Scientist: The target is a Sel1 repeat family protein from Acinetobacter: MDITKIIDLLKNTLLTYFKHKDIHHPLYISEAYLYYQRARYYEFLIIPNHFHTDQNKTLFSDSNERNAMWCFLRSATKGHSSAQFKLGQCYLNGQLGLVSNTLKAKEWLKLAANQGHIEAQSELNKISTPQRLC

The starting minibinder is: SATMTKKQVLEELRDLLPEFANTPKERRMSRAFMRAAEEEFGKVPDGKQLNIKEIAKILKKVKKKARAAQ

Structure prediction before any mutation:
């Protein structure tokens, strides 16, 4: 069977942990989570750059990249920590049509880390520490 | 045959837990669960692929530990 069964196990574990009589279903799926999933869908549709011709480049590079970036931004603005981490990475690496910007990356990584996102804190530590080990 | 690493399980929990934590009490419960999950899944070697039975066993320990912390 696929990963869906593991995710169902996680959901059911959380349902019983928060006590089933305190949480009435259907489970509400937040807008932040929905935009995060939509962003990943648009990201999956991005055509790799080496398949573009010069004539095709503007038609493809603007649509799916822009939609992915906008959906990640909406999700992150609504507080989704994985989306905040993703935006931080995109600003570090110049992805999804963004120009690399370490200051903006730090801002988003801080928000994710403040919610307990461990990888976001790890990235912040790397950016804030001068490379002096040579 | 579906498996996940501990990192993948912890990431899915971080994404799911906010959907359950609408009140201050639930947010405290969410933090307790996440701490317990990090502790119990932290015992798993990096990169090890966990099947559903192994994950379920660890999750039972996580739930018990998280409830005890409250």
């Amino acid at each position: 069977m696929d990963i869906t069964k593991i995710i169902d196990l996680l959901k059911n574990t959380l349902l019983t942990y928060f006590k089933h009589k305190d949480i009435h279903h259907p489970l509400y799926i937040s807008e932040a989570y929905l935009y995060y999933q939509r962003a990943r869908y648009y990201e999956f549709l991005i055509i790799p750059n080496h398949f573009h011709t010069d004539q095709n480049k503007t038609l493809f590079s603007d649509s799916n990249e822009r939609n992915a970036m906008w959906c990640f931004l909406r999700s992150a603005t609504k507080g989704h920590s994985s989306a905040q981490f993703k935006l931080g990475q995109c600003y570090l690496n110049g992805q999804l049509g963004l120009v690399s910007n370490t200051l903006k990356a730090k801002e988003w990584l801080k928000l994710a880390a403040n919610q307990g996102h461990i990888e976001a804190q790890s990235e912040l530590n790397k950016i804030s520490t001068p490379q002096r080990l040579c | 045959s579906a498996t996940m690493t501990k990192k993948q399980v912890l990431e899915e929990l971080r994404d799911l837990l906010p959907e359950f934590a609408n009140t201050p009490k639930e947010r405290r419960m969410s933090r307790a669960f996440m701490r317990a999950a990090e502790e119990e899944f932290g015992k798993v070697p990096d990169g090890k692929q966990l099947n559903i039975k192994e994950i379920a066993k660890i999750l039972k320990k996580v739930k018990k530990k998280a409830r005890a912390a409250q």

Colleague: The structures and binding effects, however plausible, are all computed rather than measured.

Scientist: The first trial is p.Leu16Trp + p.Phe33Leu. Binder Leu16, in helix 1, touches target Leu10 and Lys11; Phe33, in helix 2, touches target Thr13, Leu14 and Tyr17. I can only afford improvements. Does this qualify?

Colleague: It doesn't; predicted binding falls. No reliable pose emerges, so I can't tell whether tryptophan's bulk or the lost phenyl ring matters more.

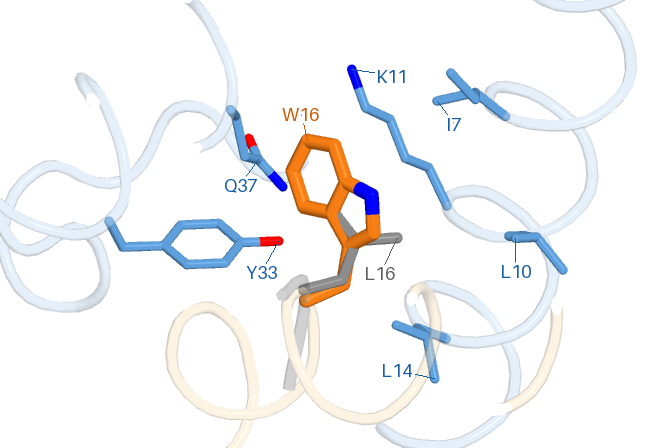
Close-up of p.Leu16Trp near target Leu10, Lys11 and Leu14, with the old side chain gray, the new orange and target residues blue. In every panel, a dashed line is a polar contact in that particular model; the text goes by what most predictions agree on, which may be fewer bonds.

Scientist: Binder Glu11, in helix 1, sits near the similarly charged target Glu119. What does p.Glu11Gln do to binding strength?

Colleague: Predicted strength increases, making this the baseline. Gln11 hydrogen-bonds to target Ser82, and binder Glu12 gains a salt bridge with target Arg40. Removing the repulsion probably helps.

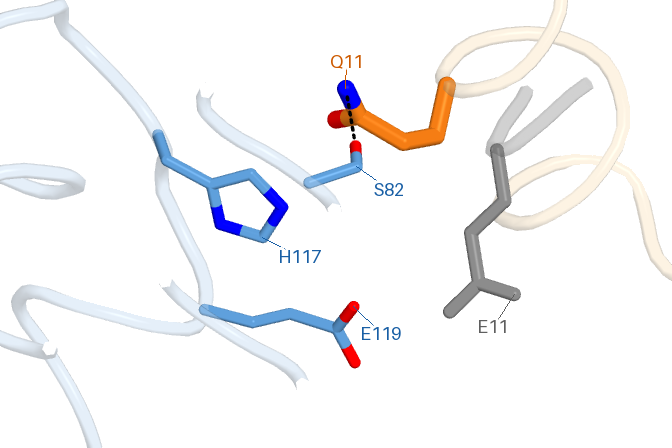
p.Glu11Gln with target Ser82, His117 and Glu119.

Scientist: Binder Met29, in helix 2, rests against target Tyr17 and Phe18. Lys63, in helix 3, touches that tyrosine and hydrogen-bonds to target Thr16. Does p.Met29Leu + p.Lys63Leu improve affinity?

Colleague: Yes, predicted affinity improves, and both substitutions join the baseline. Leu29 keeps methionine's contacts and adds target Lys21. Leu63 stays against Tyr17 without the Thr16 bond, while binder Gln70 loses its bond to Tyr17. Leucines plausibly suit this aromatic patch, but I can't separate their effects.

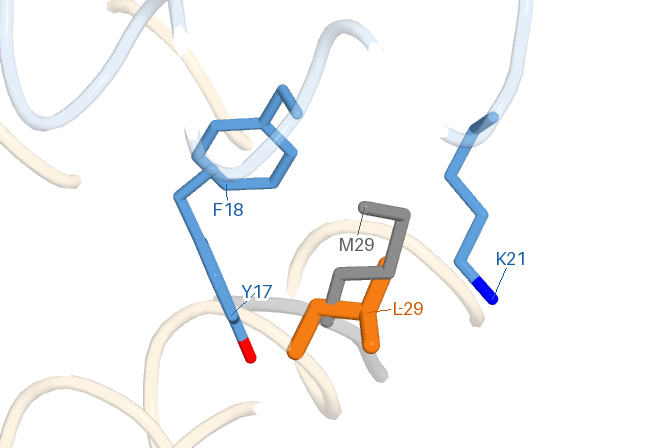
p.Met29Leu with target Tyr17, Phe18 and Lys21.

Scientist: Binder Ala2, in the opening loop, touches target Asp2 and Ile6, and Gln11 bonds to target Ser82. If the baseline acquires p.Ala2Gln + p.Gln11Lys, which way does binding move?

Colleague: Downward, the predictions say. Gln2 retains only Asp2, while Lys11 loses Ser82 and approaches the positive target Arg40. Repulsion or lost contacts could be responsible, at either position.

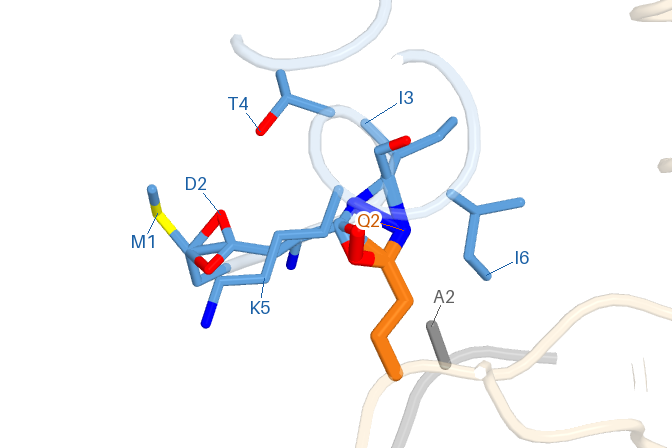
p.Ala2Gln with target Asp2, Ile3 and Ile6.

Scientist: Besides its salt bridge to target Arg40, binder Glu12 in helix 1 lies against target Ile7 and Leu10. Does p.Glu12Ser qualify as an improvement?

Colleague: It doesn't; modelled binding goes down. Serine only grazes Ile7 and Leu10. Binder Asp15 takes over the Arg40 bridge, but that apparently cannot make up for glutamate's reach.

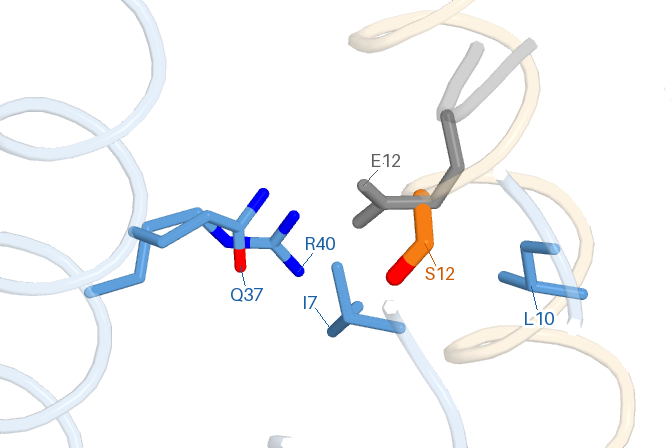
p.Glu12Ser with target Ile7, Leu10 and Arg40.

Scientist: Binder Asp15, also in helix 1, touches target His80 and hydrogen-bonds to Ser82. What is the impact of p.Asp15Gln?

Colleague: Predicted strength decreases sharply. Gln15 merely brushes target Tyr33, Tyr36, Gln37 and Arg40, and binder Gln11 loses Ser82 too. The short carboxylate may hold this polar region in register.

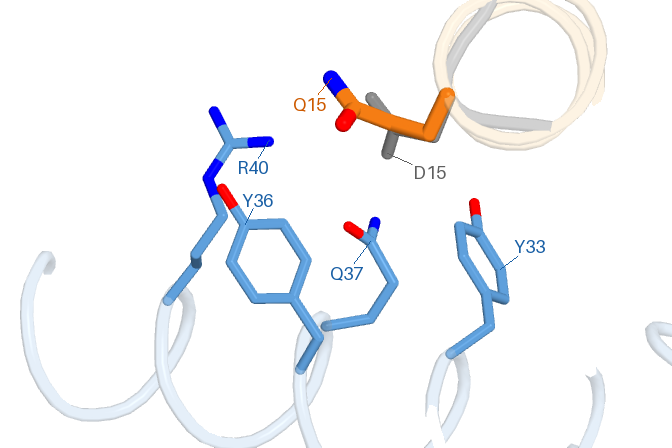
p.Asp15Gln with target Tyr33, Tyr36, Gln37 and Arg40, the old binder overlaid on the new pose.

Scientist: Binder Ile52, in helix 3, contacts target Lys5 and Ile6. Can you tell me whether p.Ile52Asp improves affinity?

Colleague: No, predicted affinity is about steady, so Ile52 stays. Aspartate gives up Ile6 but forms a salt bridge with Lys5, perhaps an even trade of hydrophobic contact for charge pairing.

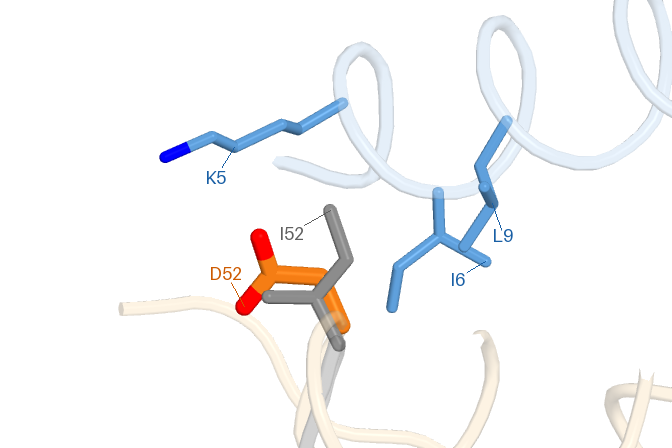
p.Ile52Asp with target Lys5, Ile6 and Leu9.

Scientist: Binder Glu26, in helix 2, leans on target Phe18 and Ile23. Suppose the baseline acquires p.Glu26Thr. Where does binding go?

Colleague: Upward in the predictions, so Thr26 is carried forward. It keeps both contacts, while binder Glu19 gains a backbone hydrogen bond with target Tyr28 and binder Phe20 reaches target Pro26. A small, uncharged residue probably suits these nonpolar neighbours and lets the target loop settle closer.

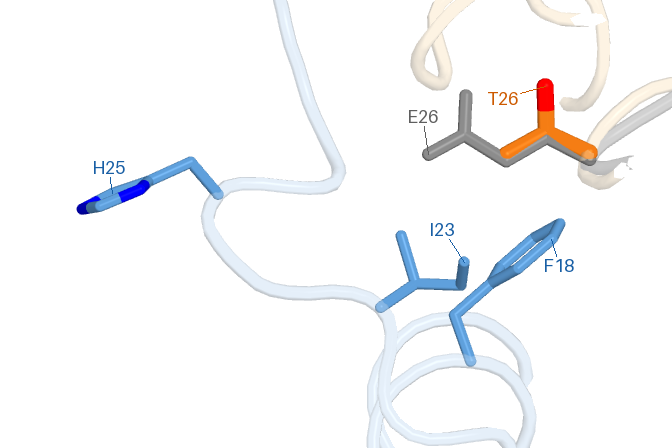
p.Glu26Thr with target Phe18, Ile23 and His25.

Scientist: Binder Thr3, in the opening loop, only skims target Ile6. Does p.Thr3Met earn a place in my budget?

Colleague: It doesn't; predicted binding is essentially flat. Methionine also just skims Ile6, so its extra length seems unused. Far away, binder Ala69 gains a backbone bond to target Lys21, without evident benefit.

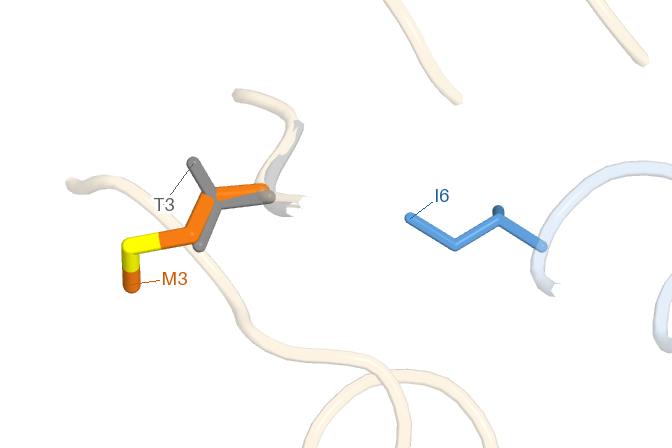
p.Thr3Met with target Ile6.

Scientist: Back to binder Glu12, which meets target Ile7, Leu10 and Arg40. How does p.Glu12Gly affect binding strength?

Colleague: Predicted strength decreases greatly. Glycine hardly reaches target Leu10 and Gln37, and binder Gln11 and Asp15 both release target Ser82, though new backbone bonds appear elsewhere. Like serine, it lacks glutamate's length and charge, and it may also loosen the helix.

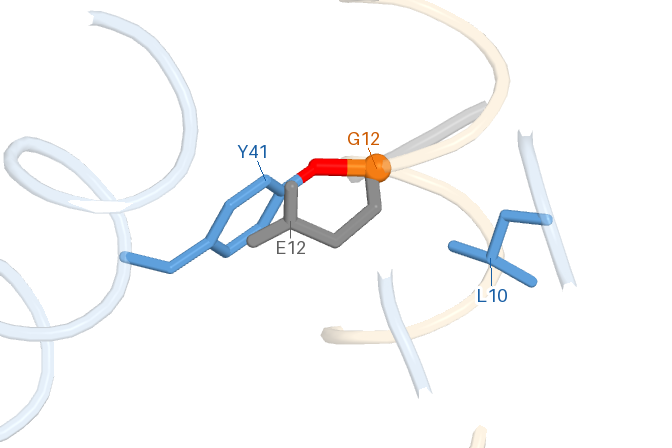
p.Glu12Gly with target Leu10 and Tyr41, the old binder overlaid on the new pose.

Scientist: Binder Glu19, ending helix 1, bonds to target Tyr28 and Ser30 and touches Ile29 and Tyr33. Binder Leu29 contacts target Tyr17, Phe18, Lys21 and Ile23. Does p.Glu19Pro + p.Leu29Lys improve affinity?

Colleague: No, predicted affinity drops steeply. Pro19 only brushes target His25. Lys29 keeps Tyr17 and Phe18 and pairs with target Asp22, but loses Lys21 and Ile23. Proline lacks both a carboxylate and a backbone NH, which makes it a suspect, though lysine could share the blame.

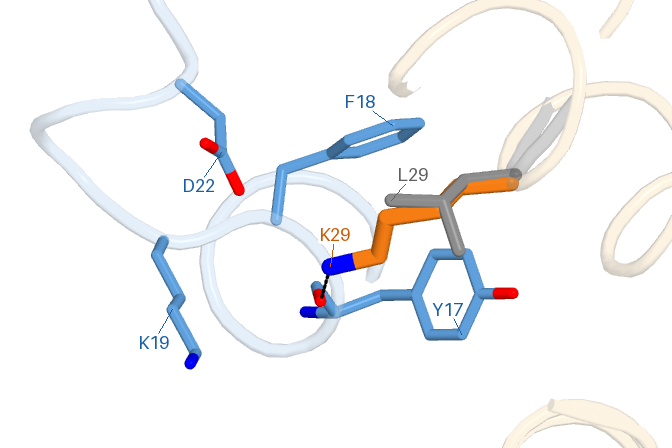
p.Leu29Lys with target Tyr17, Phe18 and Asp22, the old binder overlaid on the new pose.

Scientist: Binder Asp15 engages target His80 and Ser82, and Leu16 now touches target Leu10, Lys11, Leu14 and Tyr33. Which way would p.Asp15Gln + p.Leu16Tyr move binding?

Colleague: Far downward, by prediction. Gln15 has no lasting contact, Tyr16 meets only target Ile7 and Lys11, and the bridge to target Arg40 disappears. Gln15 alone was already very costly, so tyrosine's own effect is unclear.

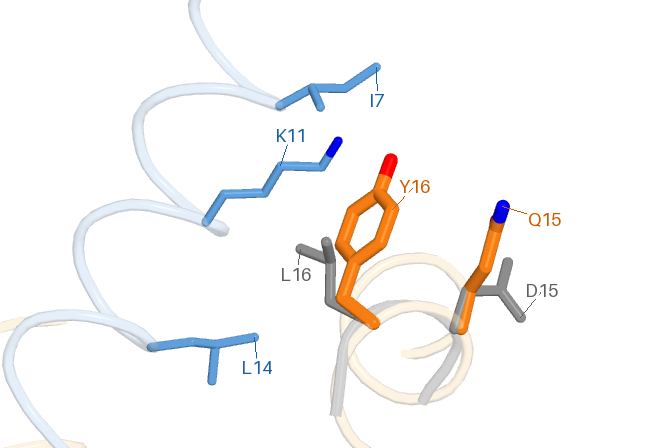
p.Asp15Gln + p.Leu16Tyr with target Ile7, Lys11 and Leu14, the old binder overlaid on the new pose.

Scientist: Binder Lys7, in helix 1, has no persistent target contact. Does p.Lys7Tyr qualify as a gain?

Colleague: It doesn't; computed binding goes down. Tyrosine makes no persistent contact either, so the contacts don't explain the decline.

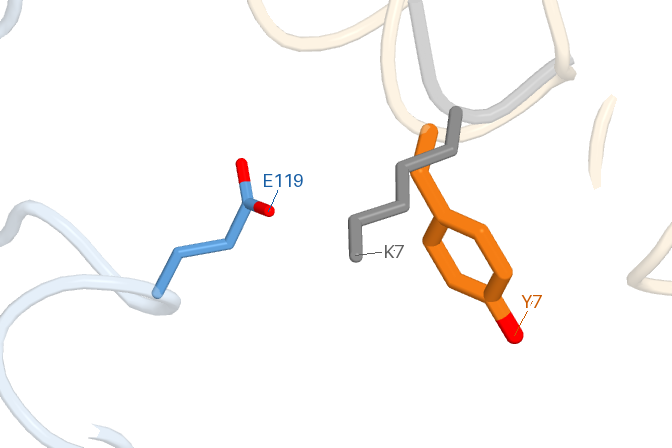
p.Lys7Tyr with target Glu119.

Scientist: Binder Ala56, in helix 3, sits against target Leu9. What impact does p.Ala56Val have?

Colleague: Predicted strength decreases. Valine still touches Leu9, and binder Val9 even gains target Leu10. The contacts don't account for this; perhaps the branched side chain crowds the site or suits the helix less well.

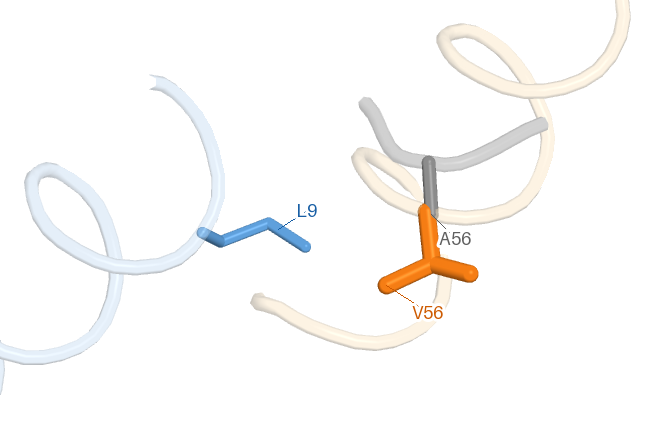
p.Ala56Val with target Leu9.

Scientist: Binder Gln11 hydrogen-bonds to target Ser82. Does p.Gln11Arg raise affinity?

Colleague: No, predicted affinity barely moves, and glutamine stays. Arginine keeps Ser82, touches target His117 and forms a salt bridge with Glu119. The cost of ordering and desolvating it may cancel those gains. Positive charge is evidently tolerated here, so charge alone is unlikely to explain the earlier lysine trial.

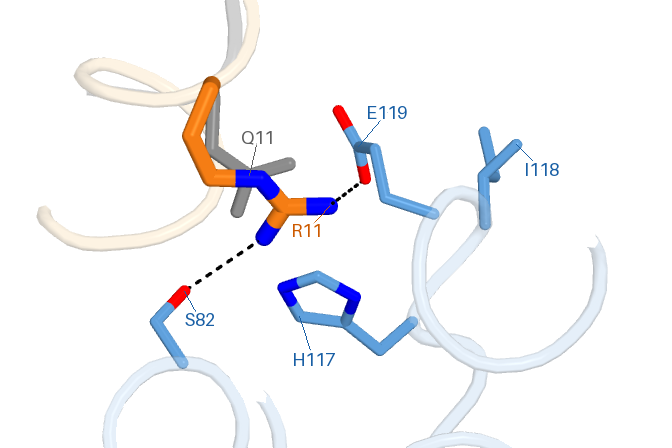
p.Gln11Arg with target Ser82, His117 and Glu119.

Scientist: Near binder Gln11 and its bond to target Ser82, Arg14 in helix 1 grazes target Ile118. If the baseline acquires p.Gln11Glu + p.Arg14Tyr, where does binding go?

Colleague: Sharply downward, the predictions indicate. Neither new residue holds a contact, and binder Glu19 loses its bonds to target Tyr28 and Ser30. Restoring glutamate reverses an earlier gain and probably contributes, but tyrosine's share is unknown.

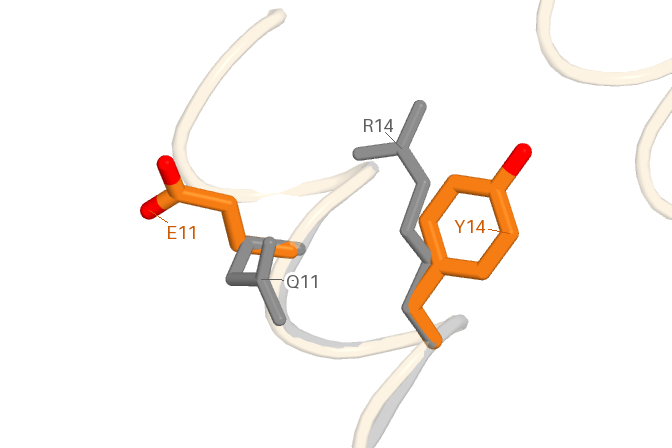
p.Gln11Glu + p.Arg14Tyr, the old binder overlaid on the new pose, with no target residue near enough to draw.

Scientist: Binder Ala66, in helix 3, touches target Tyr17. Is p.Ala66Val an improvement worth paying for?

Colleague: It isn't; predicted binding is roughly flat, so alanine stays. Valine touches the same tyrosine, while binder Arg67 loses a backbone bond to target Lys21. There seems to be room for more bulk but little reward.

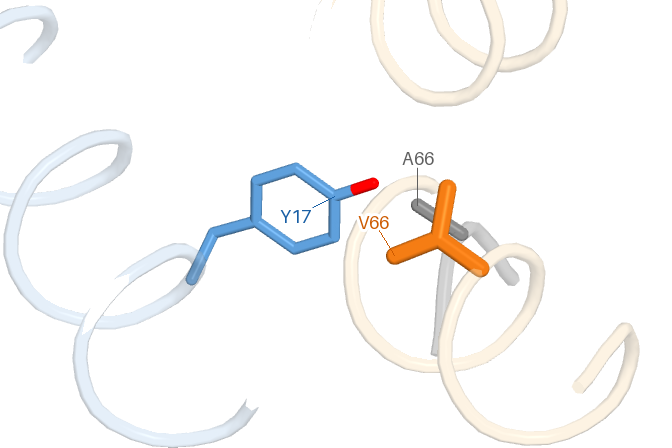
p.Ala66Val with target Tyr17.

Scientist: Which design comes out best overall?

Colleague: The one carrying p.Glu11Gln + p.Glu26Thr + p.Met29Leu + p.Lys63Leu. It has a confidently modelled interface and is predicted to bind far better than the start: SATMTKKQVLQELRDLLPEFANTPKTRRLSRAFMRAAEEEFGKVPDGKQLNIKEIAKILKKVLKKARAAQ

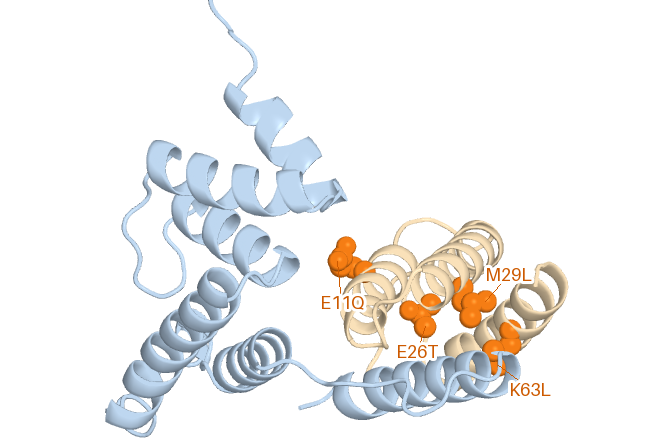
The whole final complex, with the target pale blue, the binder pale orange and side chains that differ from the start as orange spheres.

Scientist: What does this target want from a binder?

Colleague: The predictions favor hydrophobic coverage of the target helix bearing Ile6, Leu9, Leu10, Leu14, Tyr17 and Phe18. Binder Leu13, Leu16, Leu17, Phe20, Leu29, Phe33, Ile55, Leu59 and Leu63 supply much of it, though none was tested alone. Small Ala56 suits target Leu9, and uncharged Thr26 suits target Phe18 and Ile23.

Alongside, they favor a precise polar network from binder helix 1: Gln11 or Arg11 reaching target Ser82, Glu12 pairing with Arg40, Asp15 bonding to Ser82, and Glu19 holding Tyr28 and Ser30. Binder positions 3, 52 and 66 tolerate the substitutions tried.

They argue against glutamate at binder position 11, serine or glycine at 12, glutamine at 15, tyrosine at 7 and valine at 56. Large aromatics at 16 and proline at 19 also look risky, although those appeared only alongside other substitutions.